# Designing an antibody Fv against a bacterial zinc-binding protein

A phenylalanine sits in a loop just beyond one of the target's helices, an aromatic ring flanked by charged side chains. The target is a zinc-binding protein from candidate-phyla bacteria, possibly one domain of it, and the binder is an antibody Fv.

Target sequence: MYQDKTLKCRDCGQDFTWTAGEQDFFAQKGFDKPPIRCHDCRKKKKSQHQTPQDKPTGELFEITCSSCGKKSEVDFKPRGQDEILCSNCFAAKHG

Starting design: VH: QVQLVQSGAEVKKTGSSVKVSCKASGYSDPIESVHWVRQAPGQALEWMGHFYIETPIKKYNDKFKGRVTLTVDRSMSTAYMELSSLRSEDTAMYYCKTSDPDNDYWGQGTMVTVSS VL: DIVMTQSPDSLAVSLGERATINCKSSQSLLDDYLGEDALTWYQQKPGQPPKLLIYWASTRSSGVPDRFSGSGSGTDFTLTISSLQAEDVAVYYCQNAEENQYTFGQGTKVEIK

Predicted complex (target, then binder):
């Protein structure tokens, strides 16, 4: 059973909580390393990693949600993962 | 500090099985996943599978699925990897590895030699 | 399955010079939730188990000298040793570090010229 941990953000130096729920999510994704950034710095980094593929181009990719089974469209190229979640199911799982 | 000590070298015949143990001291990491990685002589590293202690998740490299069984004895702080139906190409050094937030810890390796 | 391809297979570098190792993934390793690439670099010296160098593509593990750096995103990654030292002679492996596909590259042997 996971318990909350306090980690230090590598970008801003602030303490942040790595919740038990997020630890379980990491295990299910197969990550064996903790997050290195707090949520705010994680958001900042994502906004700075724009590529031609990340910019609005009008190109959409069809996926089938692994949780709800509904077809959806995303603006990134899906990776070869066992599980792809729509926005609603992803948000609910990360709650 | 986590230390991983593996069982000793094994010499096996084709068609048999081997069970390698990996005993840990200091197993207190909440993300404790135990990975098994092998390396044939002069070859690249090859991931075999992993087991999460706190979550009932076991994942195997499809190449080995059906031949690899990963287990743990929490009372002995020992993880096990069993490889069945051994072939000569299974001759390799077998490593266990665990991670905590700051470090990776690797066992010393167990040489398994498979001959007919 | 994800294929990890390293280049070159071997590299000879003079002491104090820069060593550059490339790793290409057949699929993007960028995780949208984290904004991190699930790419790990290992060092393996003869007769020893691997040692963790870099995780999340660019984060140095504790105790790793700052002459080691990782860069890249998506499918293309680089490990750089800014000033090669004698103790850096080893084989270097990249690995994707997510889900059921912890695939290693074939390795890059770094030697002193």
């Amino acid at each position: 059973m996971y318990q909350d941990k306090t980690l230090k953000c590598r970008d801003c130096g602030q303490d942040f909580t790595w919740t038990a729920g997020e630890q379980d999510f990491f295990a299910q994704k197969g990550f064996d390393k903790p997050p290195i950034r707090c949520h705010d710095c994680r958001k900042k980094k994502k906004s700075q990693h724009q590529t031609p593929q990340d910019k609005p181009t009008g190109e959409l990719f069809e996926i089938t949600c692994s949780s709800c089974g509904k077809k959806s469209e995303v603006d990134f190229k899906p990776r070869g993962q066992d599980e792809i979640l729509c926005s609603n199911c992803f948000a609910a799982k990360h709650g | 500090q986590v230390q991983l000590v593996q069982s000793g070298a094994e010499v096996k015949k084709t068609g048999s099985s081997v069970k390698v143990s990996c005993k840990a001291s200091g197993y207190s990491d909440p993300i404790e996943s135990v990975h098994w990685v092998r390396q044939a002589p002069g070859q690249a590293l090859e991931w075999m599978g992993h087991f999460y202690i706190e979550t009932p998740i076991k994942k195997y490299n499809d190449k080995f699925k059906g031949r690899v069984t990963l287990t743990v004895d929490r009372s002995m702080s020992t993880a096990y990897m069993e490889l069945s139906s051994l072939r000569s190409e299974d001759t390799a050094m077998y490593y266990c590895k665990t991670s905590d937030p700051d470090n990776d810890y690797w066992g010393q390796g167990t040489m398994v030699t498979v001959s007919s | 399955d994800i294929v990890m391809t390293q280049s070159p297979d071997s590299l000879a570098v003079s002491l104090g010079e820069r060593a550059t190792i490339n790793c290409k993934s057949s699929q993007s390793l960028l995780d949208d939730y984290l904004g991190e690439d699930a790419l790990t670099w290992y060092q393996q010296k003869p007769g020893q188990p691997p040692k963790l160098l870099i995780y999340w593509a660019s984060t140095r593990s504790s105790g790793v000298p700052d002459r080691f750096s990782g860069s890249g995103s998506g499918t293309d990654f680089t490990l750089t040793i800014s000033s090669l030292q004698a103790e850096d002679v080893a084989v270097y492996y990249c690995q994707n570090a997510e889900e059921n596909q912890y695939t290693f590259g074939q390795g890059t042997k770094v030697e002193i010229k």

Binder residues are marked HC (heavy chain) or LC (light chain), and unmarked residues belong to the target. Numbering runs sequentially along each chain and follows no antibody scheme. All structures and outcomes here are computed predictions, not laboratory measurements.

At the start, that phenylalanine, F31, rests against LC D31, LC L34, LC W56 and LC E98. Next to it, D32 pairs with HC K97 and K33 with HC D104. The light chain's CDR-L1 loop reaches the helical residues E22, F25 and K45, while CDR-H2 lies by A27 and Q28. Each trial alters the working design, the best so far, and is compared with it.

## Trial 1. HC Y52F

HC Y52F gives a better predicted binder. In CDR-H2, the tyrosine packs against A27 alone, whereas the phenylalanine also reaches G30 and F31. The binder shifts, gaining a salt bridge from HC E32 to K5 and a hydrogen bond from HC T55 to D24, while HC I31 leaves W18.

The two side chains differ only by a hydroxyl, which suggests that a polar tip on so long a residue fits this largely nonpolar spot poorly. HC F52 enters the working design.

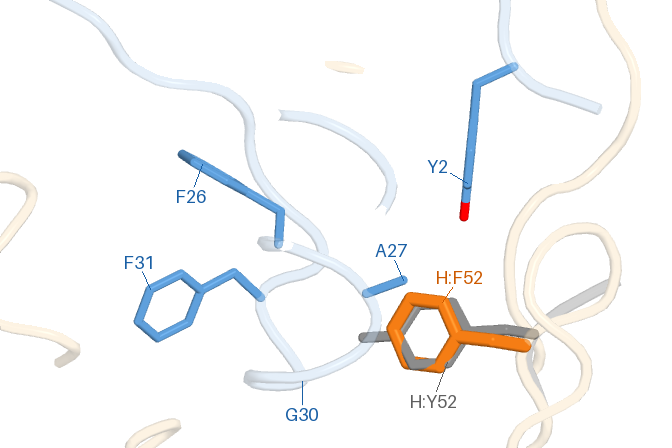
HC Y52F near target A27, G30 and F31, with the old side chain gray, the new one orange and target residues blue. Dashes in these pictures mark polar contacts in a single prediction; only those that persist from model to model count as bonds in the text.

## Trial 2. LC L34F

Once LC L34F is introduced, the binder is predicted to hold the target more loosely. This CDR-L1 leucine lies against F26, F31 and R42. Phenylalanine keeps F26 and R42 but trades F31 for P35, and neighboring LC Y33 stops packing on E22. A rigid ring probably fits among the target's aromatics less well than a smaller, branched chain. Leucine stays.

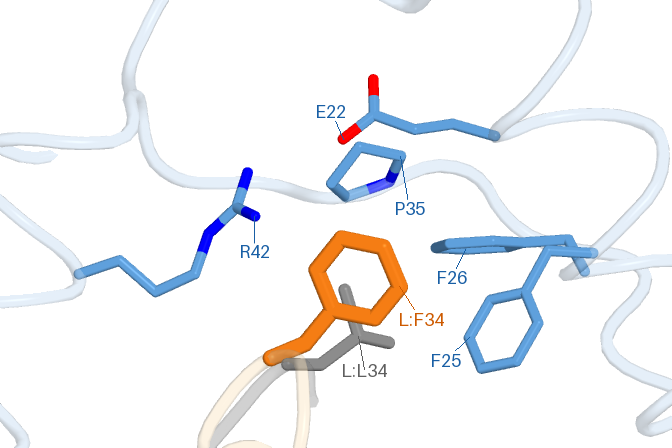
LC L34F beside target F26, P35 and R42, with the old binder overlaid on the new pose.

## Trial 3. LC Y33Q and LC E99D

With LC Y33Q and LC E99D, the binder is expected to bind about as strongly as the working design. In CDR-L1, glutamine gives up the tyrosine's hydrogen bond to E22 and its packing on E22 and F25, keeping only the backbone bond to K46. In CDR-L3, the shorter aspartate replaces a salt bridge to K29 with a bond between backbones.

The pose moves, and LC L34 loses F31. The contacts do not explain why these losses carry no net cost, and one change could be masking the other. Neither is kept.

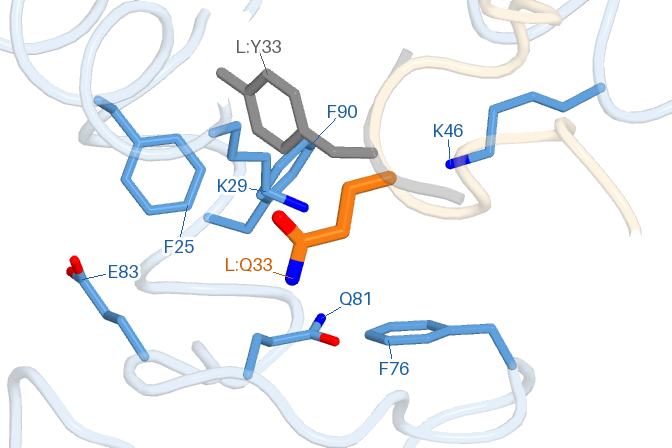
LC Y33Q with target residues including F25, K29 and K46, the old binder overlaid on the new pose.

## Trial 4. HC F52T

If you make HC F52T, predicted binding stays put. Threonine only grazes A27, giving up the ring's packing on A27, G30 and F31. Elsewhere, HC E32 exchanges its salt bridge to K5 for a hydrogen bond to Y2.

Since a small residue does about as well as phenylalanine, the gain in trial 1 may owe more to removing an awkward tyrosine than to extra packing. HC F52 remains.

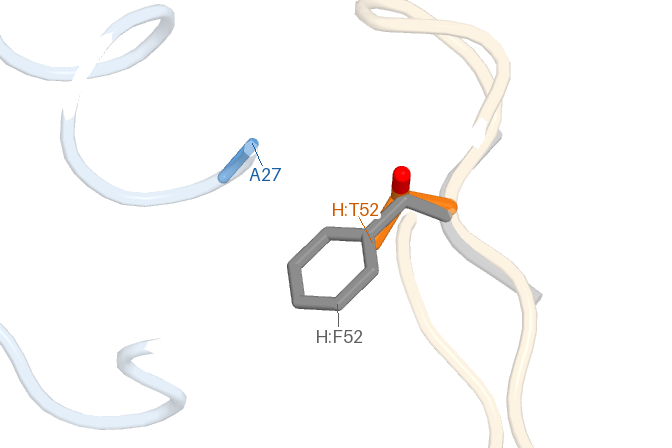
HC F52T next to target A27, with the old binder overlaid on the new pose.

## Trial 5. HC T55S and LC T59I

Predicted affinity following HC T55S and LC T59I turns out essentially unchanged. In CDR-H2, serine loses the threonine's hydrogen bond to D24 and just brushes Y2 and A27. In CDR-L2, isoleucine cannot hydrogen-bond to R10, but packs against it and retains I36. Both bonds appear dispensable, unless the changes offset each other. The threonines stay.

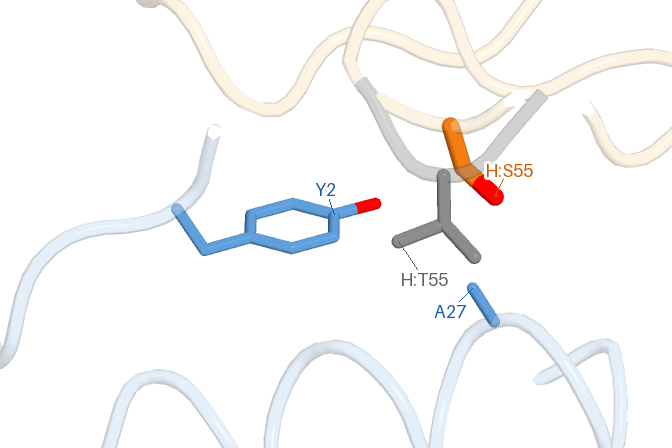
HC T55S near target Y2 and A27, with the old binder overlaid on the new pose.

## Trial 6. LC N100A

LC N100A brings no appreciable change in predicted binding. The CDR-L3 asparagine hydrogen-bonds to the backbone of Q28, while alanine makes no lasting contact. The binder repositions, and HC K59 finds a salt bridge with D82, which may make up for the loss. The change is set aside.

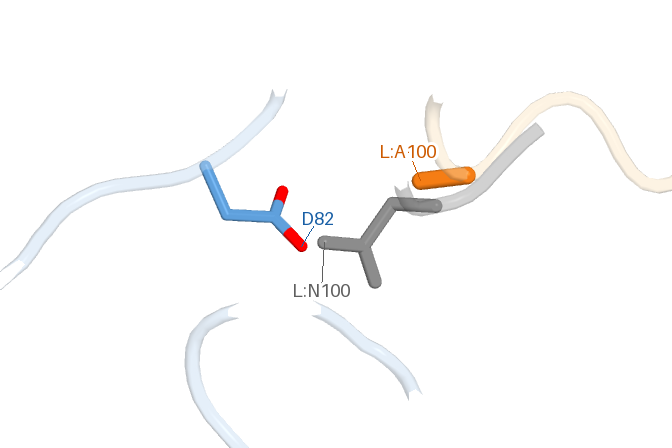
LC N100A with target D82, the old binder overlaid on the new pose.

## Trial 7. LC E99R

Once LC E99R is in place, the modelled binder grips the target more tightly. The glutamate forms a salt bridge with K29, while the arginine has no persistent target contact, so direct contacts do not explain the gain.

One possibility is overall charge: CDR-L1 and CDR-L3 are rich in acids, and arginine would ease their mutual repulsion where the aspartate of trial 3 would not. LC R99 joins the working design.

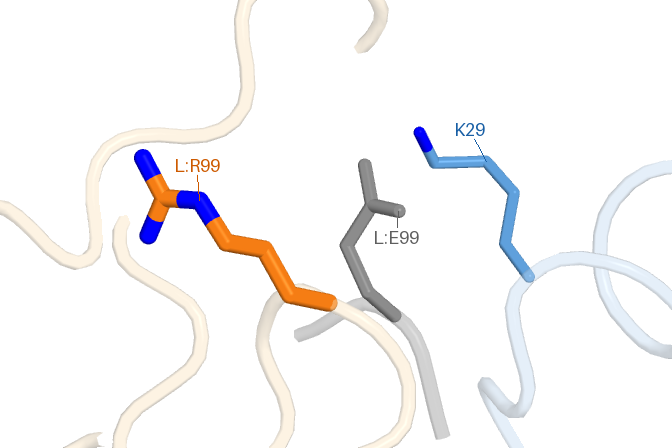
LC E99R in the neighborhood of target K29.

## Trial 8. HC E32K and LC Y55L

Evaluated together, HC E32K and LC Y55L leave the predicted binding about level with the working design. Reversing the charge in CDR-H1 removes the salt bridge to K5, and the lysine packs on Y2 instead. In the light-chain framework, leucine lies against K33 as tyrosine does.

HC S99 loses its hydrogen bond to K33, while LC A38 meets F31 and HC P101 meets L7. Nonpolar contact with the stem of K33 seems not to require a ring. Neither change is carried forward.

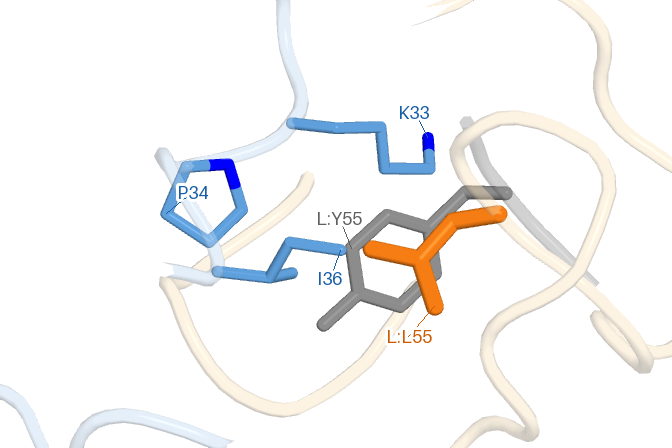
LC Y55L beside target K33, P34 and I36, with the old binder overlaid on the new pose.

## Trial 9. HC H50S and LC W56M

If you make HC H50S and LC W56M, predicted binding goes down. The CDR-H2 histidine only skims G30, and serine has no stable contact. The CDR-L2 tryptophan covers F31, K33 and I36 and hydrogen-bonds to the backbone of P34. Methionine keeps K33 and I36 but loses F31, and it has no NH to donate to P34.

Losing the indole is the likelier cause, although the changes are not separated, and HC H35 also loses a hydrogen bond to D32. Both are dropped.

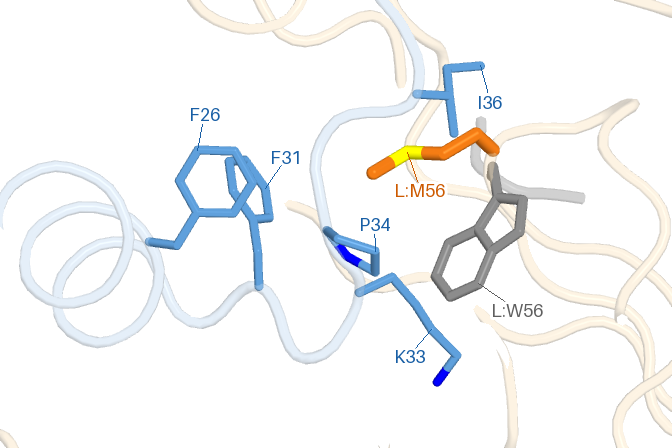
LC W56M among target F26, F31, K33, P34 and I36.

## Trial 10. LC D31E

Computed affinity following LC D31E turns out lower. Both acids form a salt bridge with K29 and pack on F31, and glutamate adds packing on K29. However, LC Y33 no longer packs on E22, and LC T59 loses its hydrogen bond to R10. The extra methylene may disturb how CDR-L1 sits, so conserving charge is no guarantee of conserving fit. Aspartate stays.

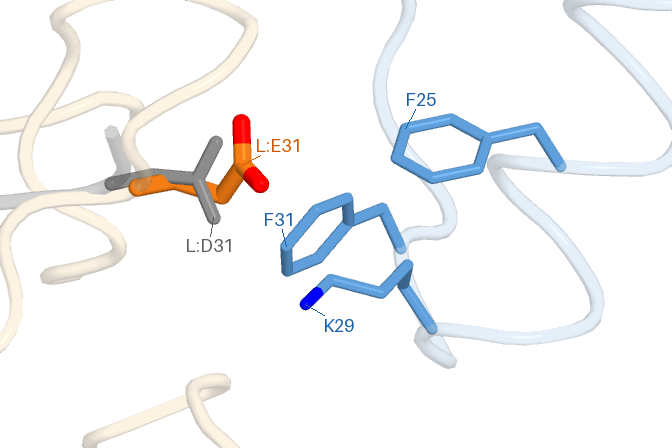
LC D31E beside target F25, K29 and F31.

## Trial 11. HC S33G

HC S33G yields a worse predicted binder. This CDR-H1 serine makes only glancing contact with D32, and glycine makes none that lasts. In CDR-H3, however, HC S99 loses its hydrogen bonds to D32 and K33. The serine at HC 33 may support the neighboring loop, a role that flexible glycine would fill poorly. The change is discarded.

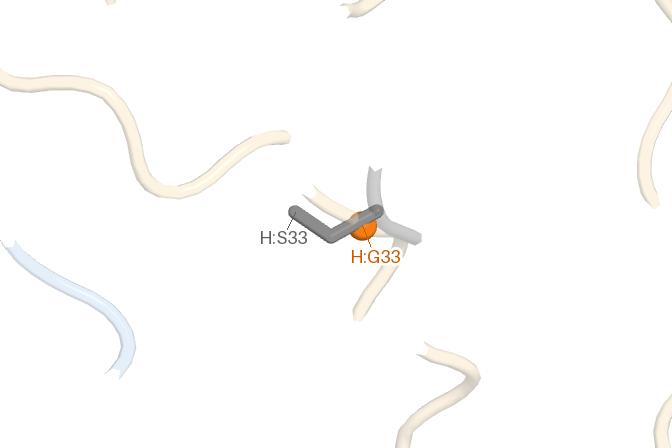
HC S33G, with the old binder overlaid on the new pose and no target residue near enough to draw.

## Trial 12. LC E98H

Once LC E98H is made, the binder is predicted to bind as before. By now this CDR-L3 glutamate has only a marginal contact with F31, and histidine has no consistent partner. LC Y102 stops packing on G30, at no evident cost. The position appears peripheral, and glutamate is retained.

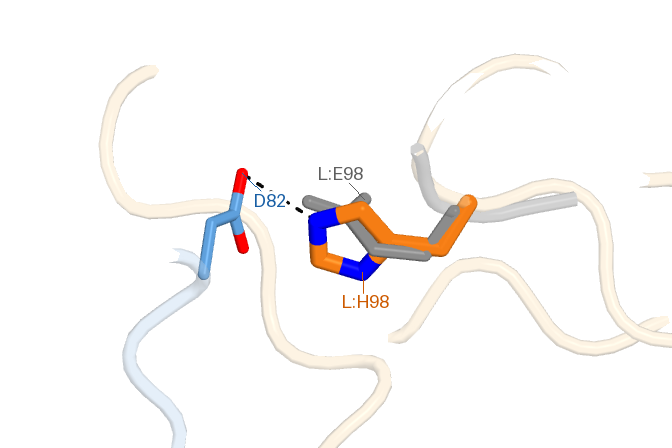
LC E98H with target D82, the old binder overlaid on the new pose.

## Trial 13. LC G35Q and LC A97I

The binder carrying LC G35Q and LC A97I is predicted to bind more strongly than the working design. In CDR-L1, glutamine keeps the glycine's backbone bond to K45 and lays a side chain along R42, K45 and K46. In CDR-L3, alanine scarcely reaches K29 and F31, whereas isoleucine packs against the F31 ring.

The pose adjusts: HC D100 and HC N103 gain backbone hydrogen bonds to K33, HC K59 bonds to the Q28 backbone, and HC T55 leaves D24 and A27. Both larger side chains plausibly fill unused space, but neither can be credited alone. Both enter the working design.

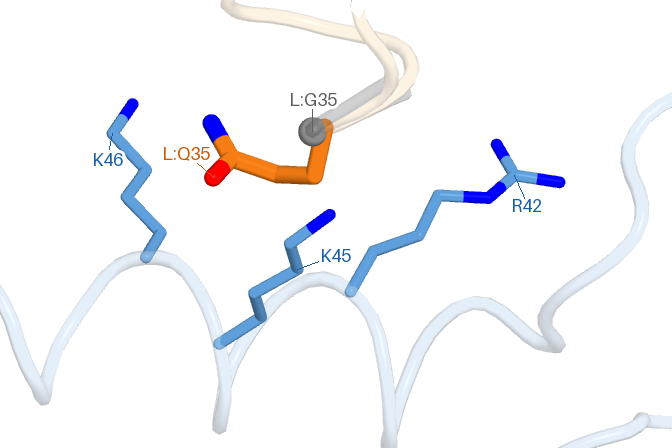
LC G35Q along target R42, K45 and K46, with the old binder overlaid on the new pose.

## Trial 14. LC Y33F

If you make LC Y33F, expected binding falls. The tyrosine hydrogen-bonds to E22 and packs on E22, F25 and H39, while phenylalanine keeps only F25. The new bonds from HC K59 and HC D100 also disappear.

A polar tip may suit this position beside an acid. Glutamine, also polar, is tolerated in trial 3 without the E22 bond, though with a second change and in an earlier design, so that bond is not shown to be essential. Tyrosine stays.

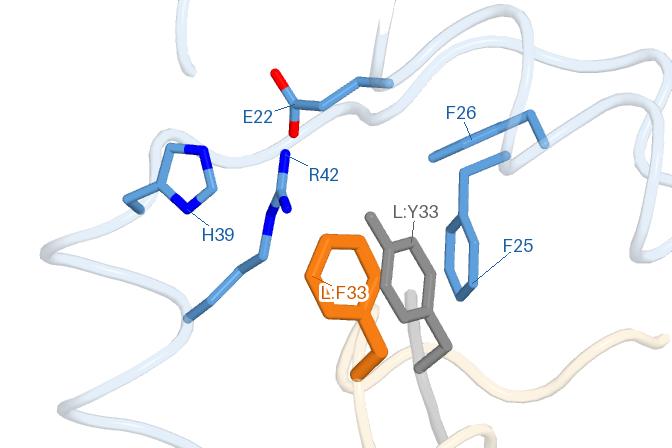
LC Y33F among target E22, F25, F26, H39 and R42.

## Trial 15. LC Q35E

Predicted affinity following LC Q35E turns out lower. Glutamate keeps the backbone bond to K45 and packs on K45 and K46, but loses R42 and forms no salt bridge. LC D32 also loses its salt bridge to K46.

An acid looks well matched to this basic helix, but CDR-L1 already carries LC D31, LC D32 and LC E36, and another may crowd the loop with negative charge. Glutamine is retained.

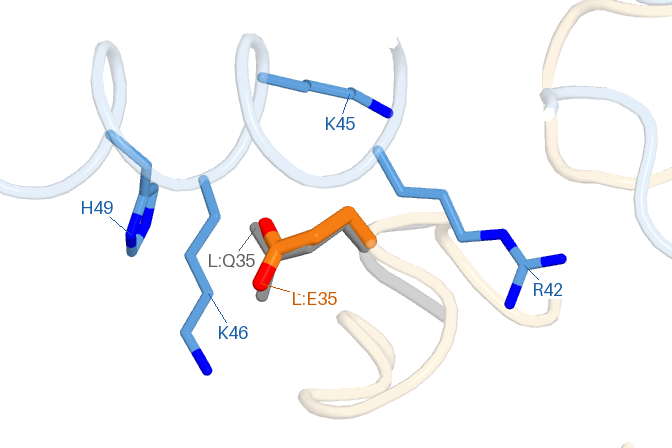
LC Q35E near target R42, K45, K46 and H49, with the old binder overlaid on the new pose.

## Trial 16. LC L30Y and LC Q35D

LC L30Y with LC Q35D makes a worse predicted binder. In CDR-L1, the leucine has no regular target contact, and tyrosine merely grazes K46. Aspartate keeps the backbone bond to K45 and adds a salt bridge to it, but of the glutamine's packing only K46 remains.

The binder shifts, losing the bonds from HC K59 to Q28 and HC D100 to K33. The result agrees with an acid being unwelcome at LC 35, though the tyrosine may contribute. Neither change is kept.

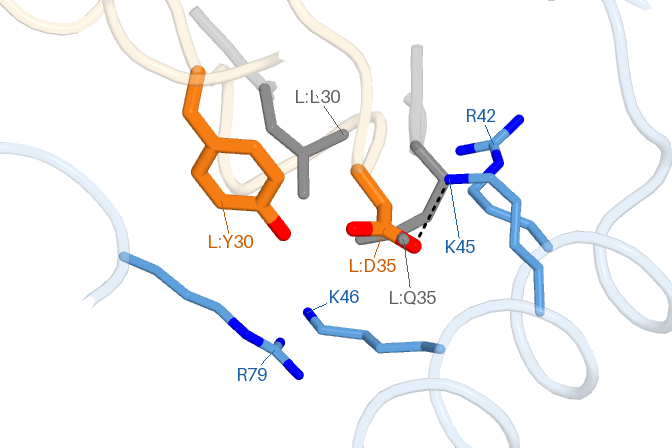
LC Q35D and LC L30Y with target R42, K45, K46 and R79.

## The final design

The best design is that of trial 13, carrying HC Y52F, LC G35Q, LC A97I and LC E99R. It is predicted to bind far better than the starting design, and its interface is modelled with confidence.

Final sequence: VH: QVQLVQSGAEVKKTGSSVKVSCKASGYSDPIESVHWVRQAPGQALEWMGHFFIETPIKKYNDKFKGRVTLTVDRSMSTAYMELSSLRSEDTAMYYCKTSDPDNDYWGQGTMVTVSS VL: DIVMTQSPDSLAVSLGERATINCKSSQSLLDDYLQEDALTWYQQKPGQPPKLLIYWASTRSSGVPDRFSGSGSGTDFTLTISSLQAEDVAVYYCQNIERNQYTFGQGTKVEIK

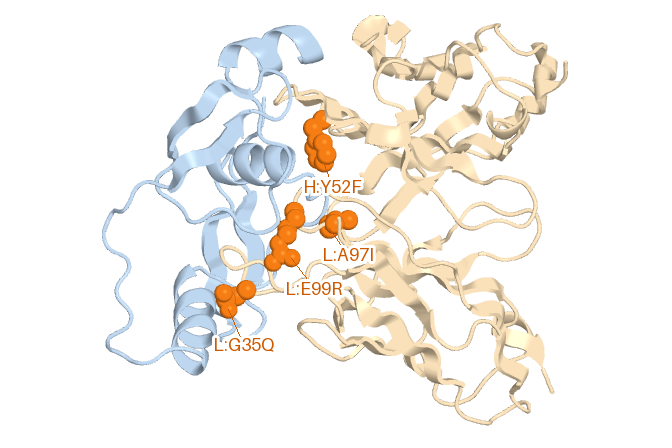
The final complex, with the target pale blue, the binder pale orange and side chains that differ from the start shown as orange spheres.

## What this target wants from a binder

The predictions favor nonpolar cover around target F31, with leucine at LC 34, tryptophan at LC 56 and isoleucine at LC 97, although the last two are tested only in paired changes. At HC 52, phenylalanine is preferred to tyrosine, and threonine serves about as well.

The adjacent D32 and K33 take polar partners. In the final model, HC H35, HC K97 and HC S99 engage D32, while HC S99, HC D104 and the CDR-H3 backbone engage K33. Serine at HC 33 appears to support this arrangement.

Along the helices, the predictions favor a short acid at LC 31 facing K29, tyrosine over phenylalanine at LC 33 facing E22, and neutral glutamine at LC 35 lying along R42, K45 and K46. Arginine is preferred to glutamate at LC 99, despite lacking a steady contact.

They disfavor a ring at LC 34, a longer acid at LC 31, glycine at HC 33 and an acid at LC 35, however basic the facing surface. Around this target, a visible salt bridge is a poor guide on its own to predicted binding.